# Designing a minibinder against methylated-DNA–[protein]-cysteine S-methyltransferase

How can a small protein cover exposed nonpolar side chains while accommodating the charges beside them? This site on bacterial methylated-DNA–[protein]-cysteine S-methyltransferase, a DNA repair enzyme, mixes proline, leucine, methionine and tryptophan with acidic and basic residues.

Target sequence: MDRSFDERVWQAVAQIPPGRLATYGQIAEAIGAYGCARQVGWALRRLPLPSEVPWQRVVNAKGCISLSLSREGSDWMQRDLLIAEGIPVDAQGRLPLAEFRWSPGASCGG

Starting minibinder: QARIFLFLMAVRPDGSVRVNGRPPPEWPYTPEEVRRMTPEELERLVEEDGFRRLRRRYPRAEFEVVEVEQRERPEARYLFALFRLVRDLAQ

The two are predicted to dock like this:
Amino acid sequence: MDRSFDERVWQAVAQIPPGRLATYGQIAEAIGAYGCARQVGWALRRLPLPSEVPWQRVVNAKGCISLSLSREGSDWMQRDLLIAEGIPVDAQGRLPLAEFRWSPGASCGG
Amino acid sequence: QARIFLFLMAVRPDGSVRVNGRPPPEWPYTPEEVRRMTPEELERLVEEDGFRRLRRRYPRAEFEVVEVEQRERPEARYLFALFRLVRDLAQ
């Protein structure tokens, strides 16, 4: 009865700012589901479409877009969307993850 | 603050359709009907289906289509649409 895992994933992903990236593991940590990076990926595949949830901003920890026919065209779409957001993605799907990685909950030290 | 909604549809060679890897519920077309559609008809199809889904979820919002692309690959033709939220009367 509790469908909250998927909704928590989608809510967390929705918080990623334009021009920033999060890994699947980061999203899992953000929702208290440590070690559930694979399950985050499944939750994103269940996202009702059309959607404003920026699924394109979630990448693997290797700093690569996964180029796969099983992604049903979402791999080339992800690359184009990230480039439009100002994140460089090369022809092999590599991107500078460390430079663009989102830091959720950054202190307002203020 | 542009709010952009992303939609991707896959049309397989037999005319069957996938959204999020699954057949969409209440799909009104047979595979034969889809196979007969031209690329231009398929672009209209993805626009219309995207609007229908958005209006169902956001009945008081208005959307416009910003971009439609398609790309043919051996396993499927992929149609991609971007929708922009124009007005949200639920605010």
């Amino acid at each position: 009865m509790d469908r909250s895992f998927d909704e928590r994933v989608w809510q967390a992903v929705a918080q990623i700012p334009p021009g920033r990236l999060a890994t699947y593991g980061q999203i899992a940590e953000a929702i208290g589901a440590y070690g559930c990076a694979r399950q985050v990926g499944w939750a994103l595949r269940r996202l009702p479409l059309p959607s404003e949830v920026p699924w394109q901003r979630v990448v693997n920890a290797k700093g690569c877009i996964s180029l796969s026919l099983s992604r049903e065209g979402s791999d080339w779409m992800q690359r184009d969307l990230l480039i439009a957001e100002g994140i460089p993605v090369d022809a092999q799907g590599r991107l500078p993850l460390a430079e663009f990685r989102w830091s959720p909950g950054a202190s307002c030290g203020g | 603050q542009a709010r952009i909604f992303l939609f991707l549809m896959a049309v397989r060679p037999d005319g069957s359709v996938r959204v999020n890897g699954r057949p969409p519920p209440e799909w009104p077309y047979t595979p034969e009907e889809v196979r007969r559609m031209t690329p231009e008809e398929l672009e209209r199809l993805v626009e219309e289906d995207g609007f229908r889904r958005l209006r169902r979820r956001y009945p008081r919002a208005e959307f416009e289509v910003v971009e439609v692309e398609q790309r043919e690959r051996p396993e499927a033709r992929y149609l991609f649409a971007l929708f922009r939220l124009v007005r949200d009367l639920a605010q």

All structures and outcomes here come from computation, with no experiment behind them. Each design is made from, and compared with, the working design, meaning the best one so far.

## Ile4Ala, Arg71Ser, Phe80Gly

What happens when these side chains shrink?

Prediction: The design underperforms badly in silico. Originally, binder Arg71 and Phe80 rest against target Trp76 and Met77, respectively, while Ile4 hardly reaches the target. Lost packing may be responsible, but the variant cannot be placed reliably.

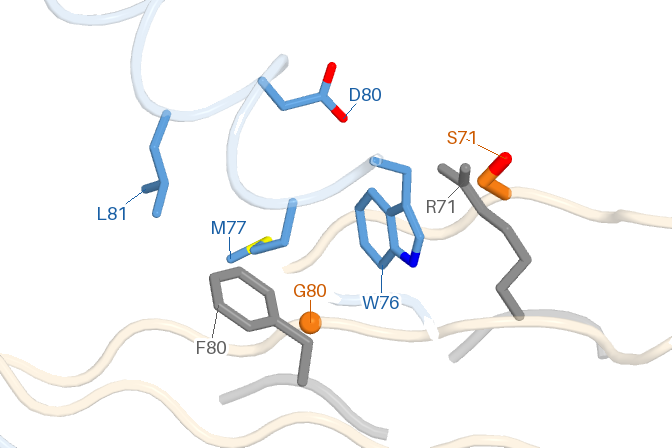
Phe80Gly and Arg71Ser near target Trp76 and Met77, with old side chains gray, new ones orange and target residues blue. Throughout, dashed lines are the polar contacts of just the one model drawn; a bond that most other predictions lack is treated as absent in the text.

## Phe5Met, Asn20Lys, Arg71Gln

How does the site respond to these flexible replacements?

Prediction: The modelled interaction gets much weaker. Binder Lys20 touches target Leu49 and Ser74 but lacks the asparagine's hydrogen bonds to the target backbone at Arg45 and Leu47. Binder Gln71 only grazes target Trp76, whereas Met5 keeps the phenylalanine's partners. No mutation can be blamed alone.

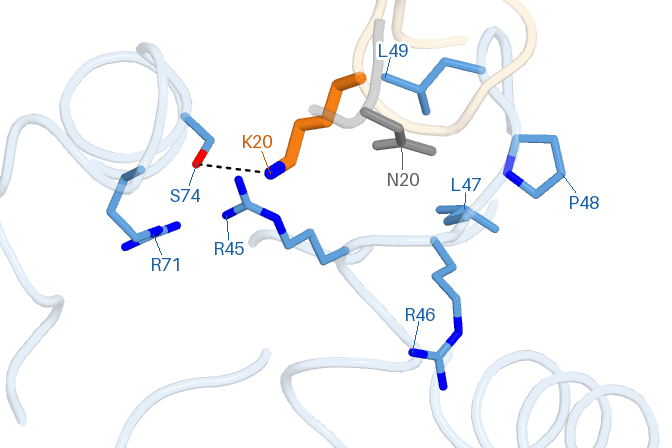
Asn20Lys near target Arg45, Leu47, Leu49 and Ser74.

## Phe5Trp, Glu75Gly, Tyr78Arg

What follows from enlarging one ring, replacing another and removing an acid?

Prediction: Predicted affinity decreases sharply, and no dependable binding arrangement emerges. In the working design, binder Phe5 covers target Pro50 to Glu52, and binder Tyr78 meets target Glu72, Gly73 and Trp76. Binder Glu75 has no lasting contact, making the aromatic positions likelier causes.

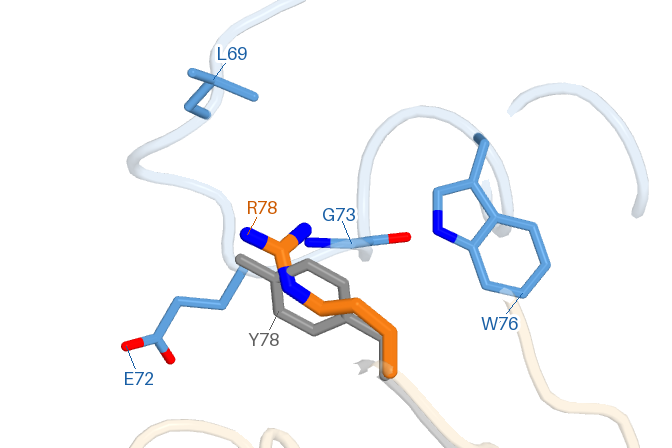
Tyr78Arg, overlaid on the earlier pose, near target Glu72, Gly73 and Trp76.

## Arg3Lys, Arg53Glu, Tyr78Phe

How do conservative swaps fare alongside a charge reversal?

Prediction: The modelled interface deteriorates greatly. Binder Lys3 loses the arginine's salt bridge to target Glu52, while binder Glu53 and Phe78 retain their predecessors' packing partners. Poorer charge matching with this acidic site is one possible reason.

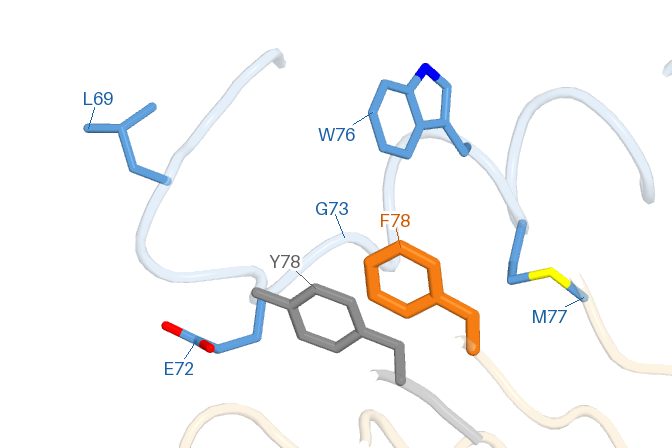
Tyr78Phe near target Glu72, Gly73 and Trp76.

## Phe5Leu, Leu6Tyr

What if the aromatic ring moves one position along the first strand?

Prediction: Predicted affinity is lower. Binder Leu5 still covers target Pro50 to Glu52. Binder Tyr6 keeps the backbone hydrogen bond with target Ser51, but lies against target Leu81 instead of Trp55. Either that shift or losing the ring at binder position 5 could be costly.

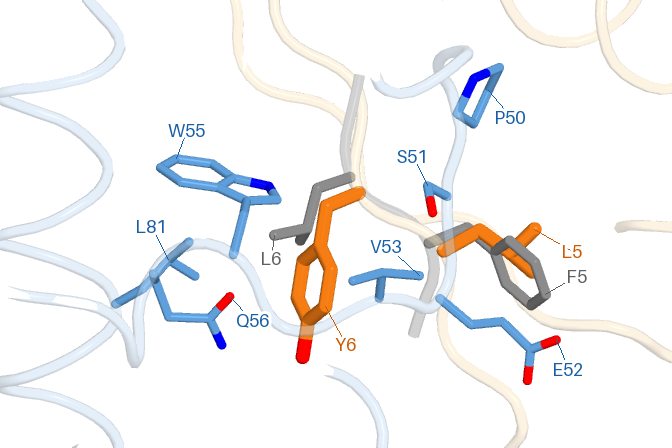
Leu6Tyr and Phe5Leu near target Pro50, Ser51, Trp55 and Leu81.

## Arg3His, Phe7Leu, Arg71Phe

What results when rings replace arginines and leucine replaces a ring?

Prediction: This design falls far short in silico. Binder His3 offers target Glu52 a hydrogen bond in place of a salt bridge, and binder Leu6 leaves target Trp55. Binder Leu7 stays on target Leu49 and Pro50, and binder Phe71 on target Trp76, so the contacts only partly explain the drop.

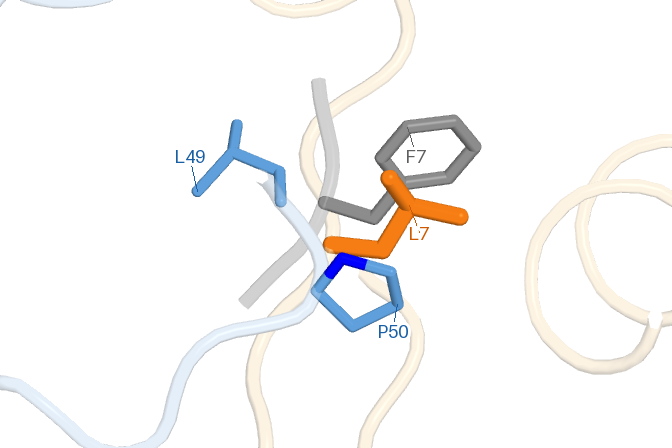
Phe7Leu near target Leu49 and Pro50.

## Asn20Arg, Arg71Pro, Tyr78Phe

How do a loop arginine, a strand proline and a missing hydroxyl combine?

Prediction: Predicted affinity is much lower, and the binder's placement is uncertain. The original residues hydrogen-bond to the target backbone and flank target Trp76. Proline lacks a backbone amide hydrogen and may disrupt the binder's third strand, though its effect is not isolated.

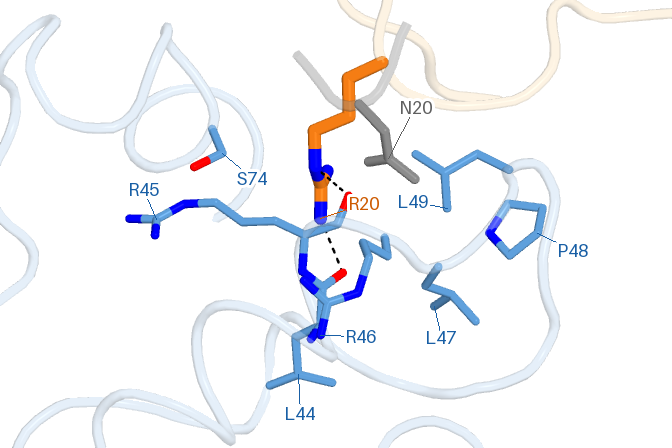
Asn20Arg near target Arg45, Leu47 and Leu49.

## Arg3Met, Ile4Trp

What does a less polar first strand do?

Prediction: The design underperforms by a wide margin in silico. Methionine cannot reproduce binder Arg3's salt bridge with target Glu52, and tryptophan adds bulk where binder Ile4 only brushes the target. With no trustworthy pose, both explanations remain tentative.

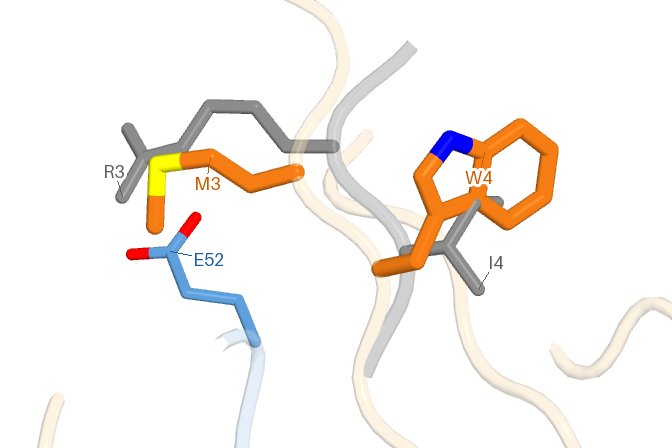
Ile4Trp and Arg3Met, overlaid on the earlier pose, near target Glu52.

## Leu6His, Glu69Arg

What comes of pairing a polar ring with a charge reversal?

Prediction: Predicted affinity increases, and this becomes the working design. Binder His6 keeps the backbone bond to target Ser51, hydrogen-bonds to target Trp55 where leucine only packed, and touches target Leu81. Binder Arg69 replaces a like-charge encounter with target Asp80 by a salt bridge. Together these gains appear to outweigh binder Asn20's lost bond to the target Arg45 backbone.

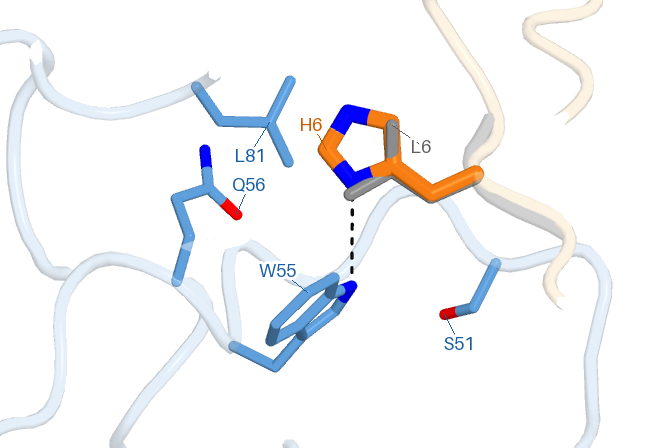
Leu6His near target Ser51, Trp55 and Leu81.

## Arg69Glu, Arg71Gly

What happens when glutamate returns and a neighboring arginine becomes glycine?

Prediction: The modelled interaction gets weaker. In the working design, both arginines form salt bridges with target Asp80. Binder Glu69 touches target Trp76 but puts negative charge beside that aspartate, while binder Gly71 scarcely reaches the tryptophan. This suggests that the aspartate favors a complementary partner.

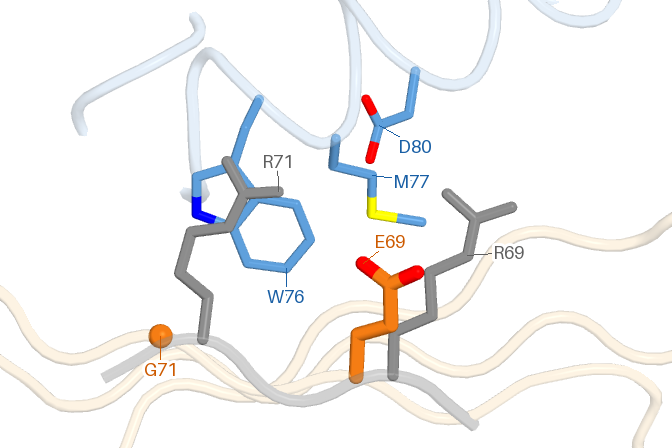
Arg69Glu and Arg71Gly near target Trp76 and Asp80.

## Arg53Lys, Leu54Arg

How does extra positive charge on the second helix fare?

Prediction: The modelled interface deteriorates severely. Both original residues lean on target Pro50. Binder Lys53 disengages, although binder Arg54 keeps that packing, reaches target Leu49 and hydrogen-bonds to the proline's backbone. Losses elsewhere may matter more, including binder Arg57's bond to that backbone and binder Arg71's salt bridge with target Asp80.

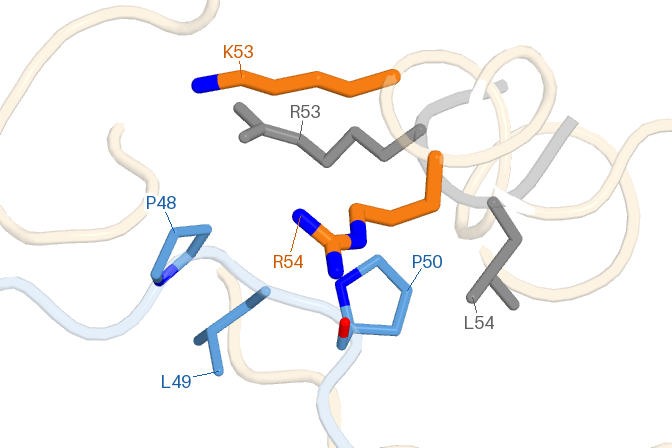
Leu54Arg and Arg53Lys near target Leu49 and Pro50.

## Phe5Leu, Leu8Tyr

What if the first strand carries a ring at position 8 instead of 5?

Prediction: Predicted affinity decreases. Binder Tyr8 adds target Leu49 and Trp55 to the leucine's contact with target Ser74, and binder Leu5 keeps the phenylalanine's partners. The contacts do not explain the decline, although Phe5Leu also appeared in an earlier underperforming design.

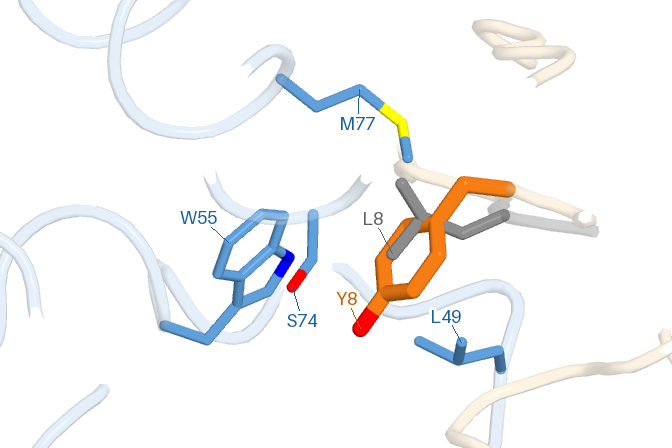
Leu8Tyr near target Leu49, Trp55 and Ser74.

## Phe5His, His6Leu, Arg12Ala

What follows from relocating the histidine and trimming an arginine?

Prediction: The design underperforms in silico. Binder Leu6 touches target Trp55 without the histidine's hydrogen bond, and binder Ala12 loses a salt bridge to target Glu72. Binder His5 still covers target Pro50 to Glu52. The lost polar contacts plausibly contribute.

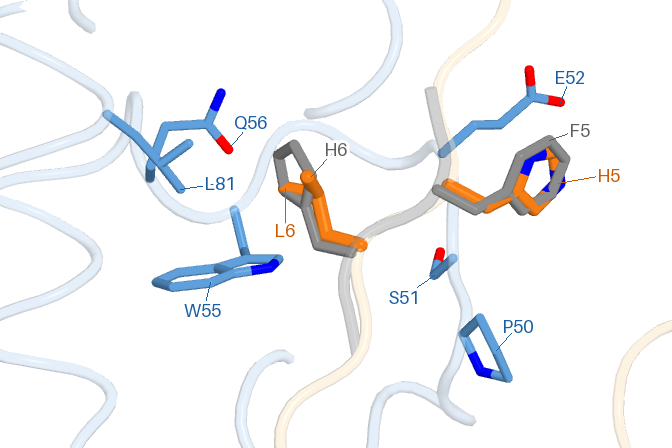
His6Leu and Phe5His near target Pro50, Ser51 and Trp55.

## Ile4Arg, Arg69Phe

How does trading charge between strands affect the interface?

Prediction: Predicted affinity is lower. Binder Arg4, like isoleucine, only skims the target. Binder Phe69 gives up the salt bridge with target Asp80 and finds no stable replacement, while binder His6 loses its hydrogen bond to target Trp55. Either loss could matter.

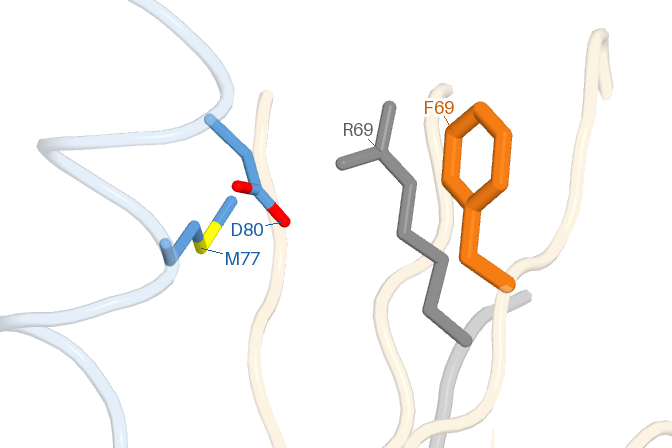
Arg69Phe near target Met77 and Asp80.

## Asn20Arg, Arg57Gln, Phe80Lys

What happens when a loop and a strand gain positive charge while a helix loses it?

Prediction: The modelled interface improves, and all three mutations join the working design. Binder Arg20 trades the asparagine's contacts at target Leu47 and Leu49 for packing on target Arg45, a hydrogen bond to the target Arg71 backbone and a salt bridge with target Glu72. Binder Arg18 replaces binder Arg12 as another partner for that glutamate.

Binder Lys80 keeps the contact with target Met77, adds target Trp76 and takes over the salt bridge to target Asp80 from binder Arg71. Its hydrocarbon stem and charged tip seem suited to this mixed patch. The combined gain comes despite binder Gln57 losing the arginine's hydrogen bonds to the target backbone at Leu49 and Pro50.

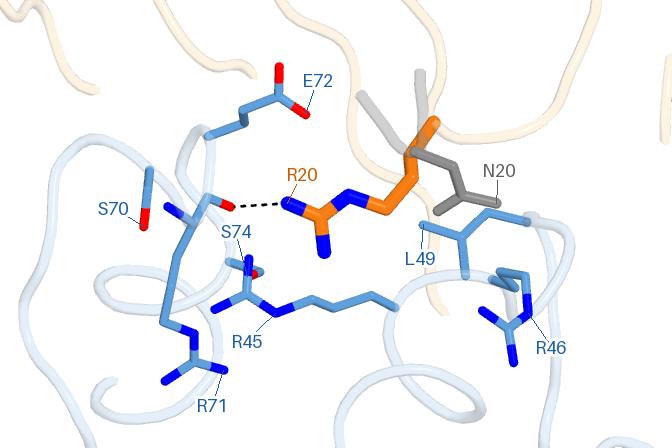
Asn20Arg near target Arg45, Arg71 and Glu72.

## Arg3Asn, Arg20Gln, Lys80Tyr

What changes when neutral polar groups replace positive charges?

Prediction: Predicted affinity is about the same, so the working design stays. Salt bridges to target Glu52, Glu72 and Asp80 disappear. However, binder Gln20 hydrogen-bonds to the target backbone at Arg45, Leu47 and Leu49, and binder Tyr80 preserves the packing while hydrogen-bonding to target Asp80. These bonds may compensate.

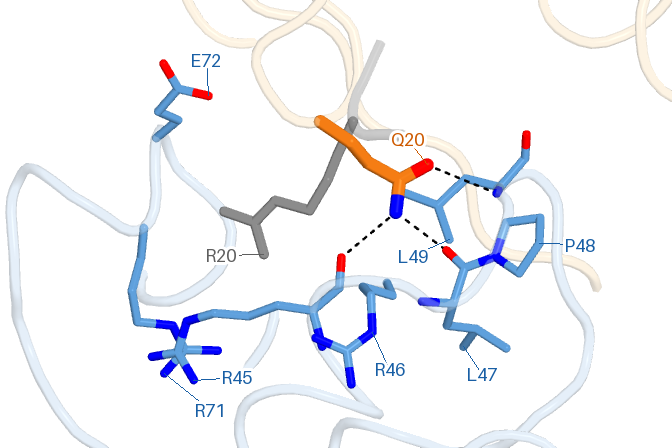
Arg20Gln near target Arg45, Leu47, Leu49 and Glu72.

## Tyr58Ile, Arg73His

What is the effect of shortening these side chains?

Prediction: The modelled interaction is essentially unchanged, and neither mutation is kept. Binder Ile58 loses a marginal contact with target Glu52, and binder His73 loses the salt bridge to target Asp75. Binder Arg20 shifts its backbone partners from target Arg71 to target Leu44, Arg45 and Leu47, perhaps offsetting the losses.

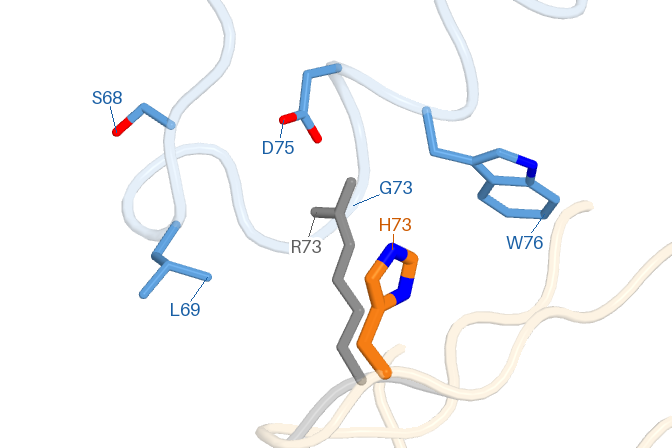
Arg73His near target Asp75 and Trp76.

## The resulting design

The best design carries Leu6His, Asn20Arg, Arg57Gln, Glu69Arg and Phe80Lys. It far outperforms the start in silico, and its interface is predicted with confidence.

Final sequence: QARIFHFLMAVRPDGSVRVRGRPPPEWPYTPEEVRRMTPEELERLVEEDGFRRLRRQYPRAEFEVVEVRQRERPEARYLKALFRLVRDLAQ

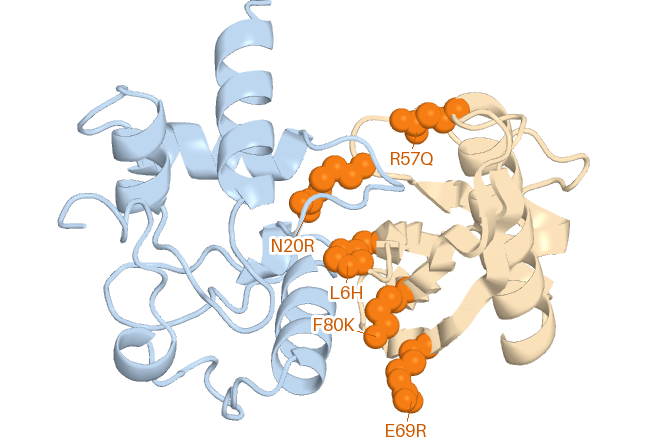
The whole final complex, with the target pale blue, the binder pale orange and side chains that differ from the start as orange spheres.

## What this target wants from a binder

The predictions favor nonpolar cover for the target loop from Leu49 to Glu52, supplied by binder Phe5, Phe7 and Leu54, with Arg53 alongside. Binder position 6 hydrogen-bonds through its backbone to target Ser51, and histidine there adds a bond to target Trp55. Binder Arg69, Arg71, Tyr78 and Lys80 surround target Trp76 with long or aromatic side chains.

Near the target's acids, the predictions favor positive charges or hydrogen-bond donors. Binder Arg20 and Lys80 pair with target Glu72 and Asp80, although a design with glutamine and tyrosine at those positions does about as well. The salt bridges of binder Arg3 and Arg73 also appear dispensable in some combinations.

The predictions disfavor an acid at binder position 69, stripping side chains from positions 71 and 80, and proline in the third strand. Every design replacing binder Phe5 also underperforms. Because mutations always come in groups, these preferences for individual positions remain inferences.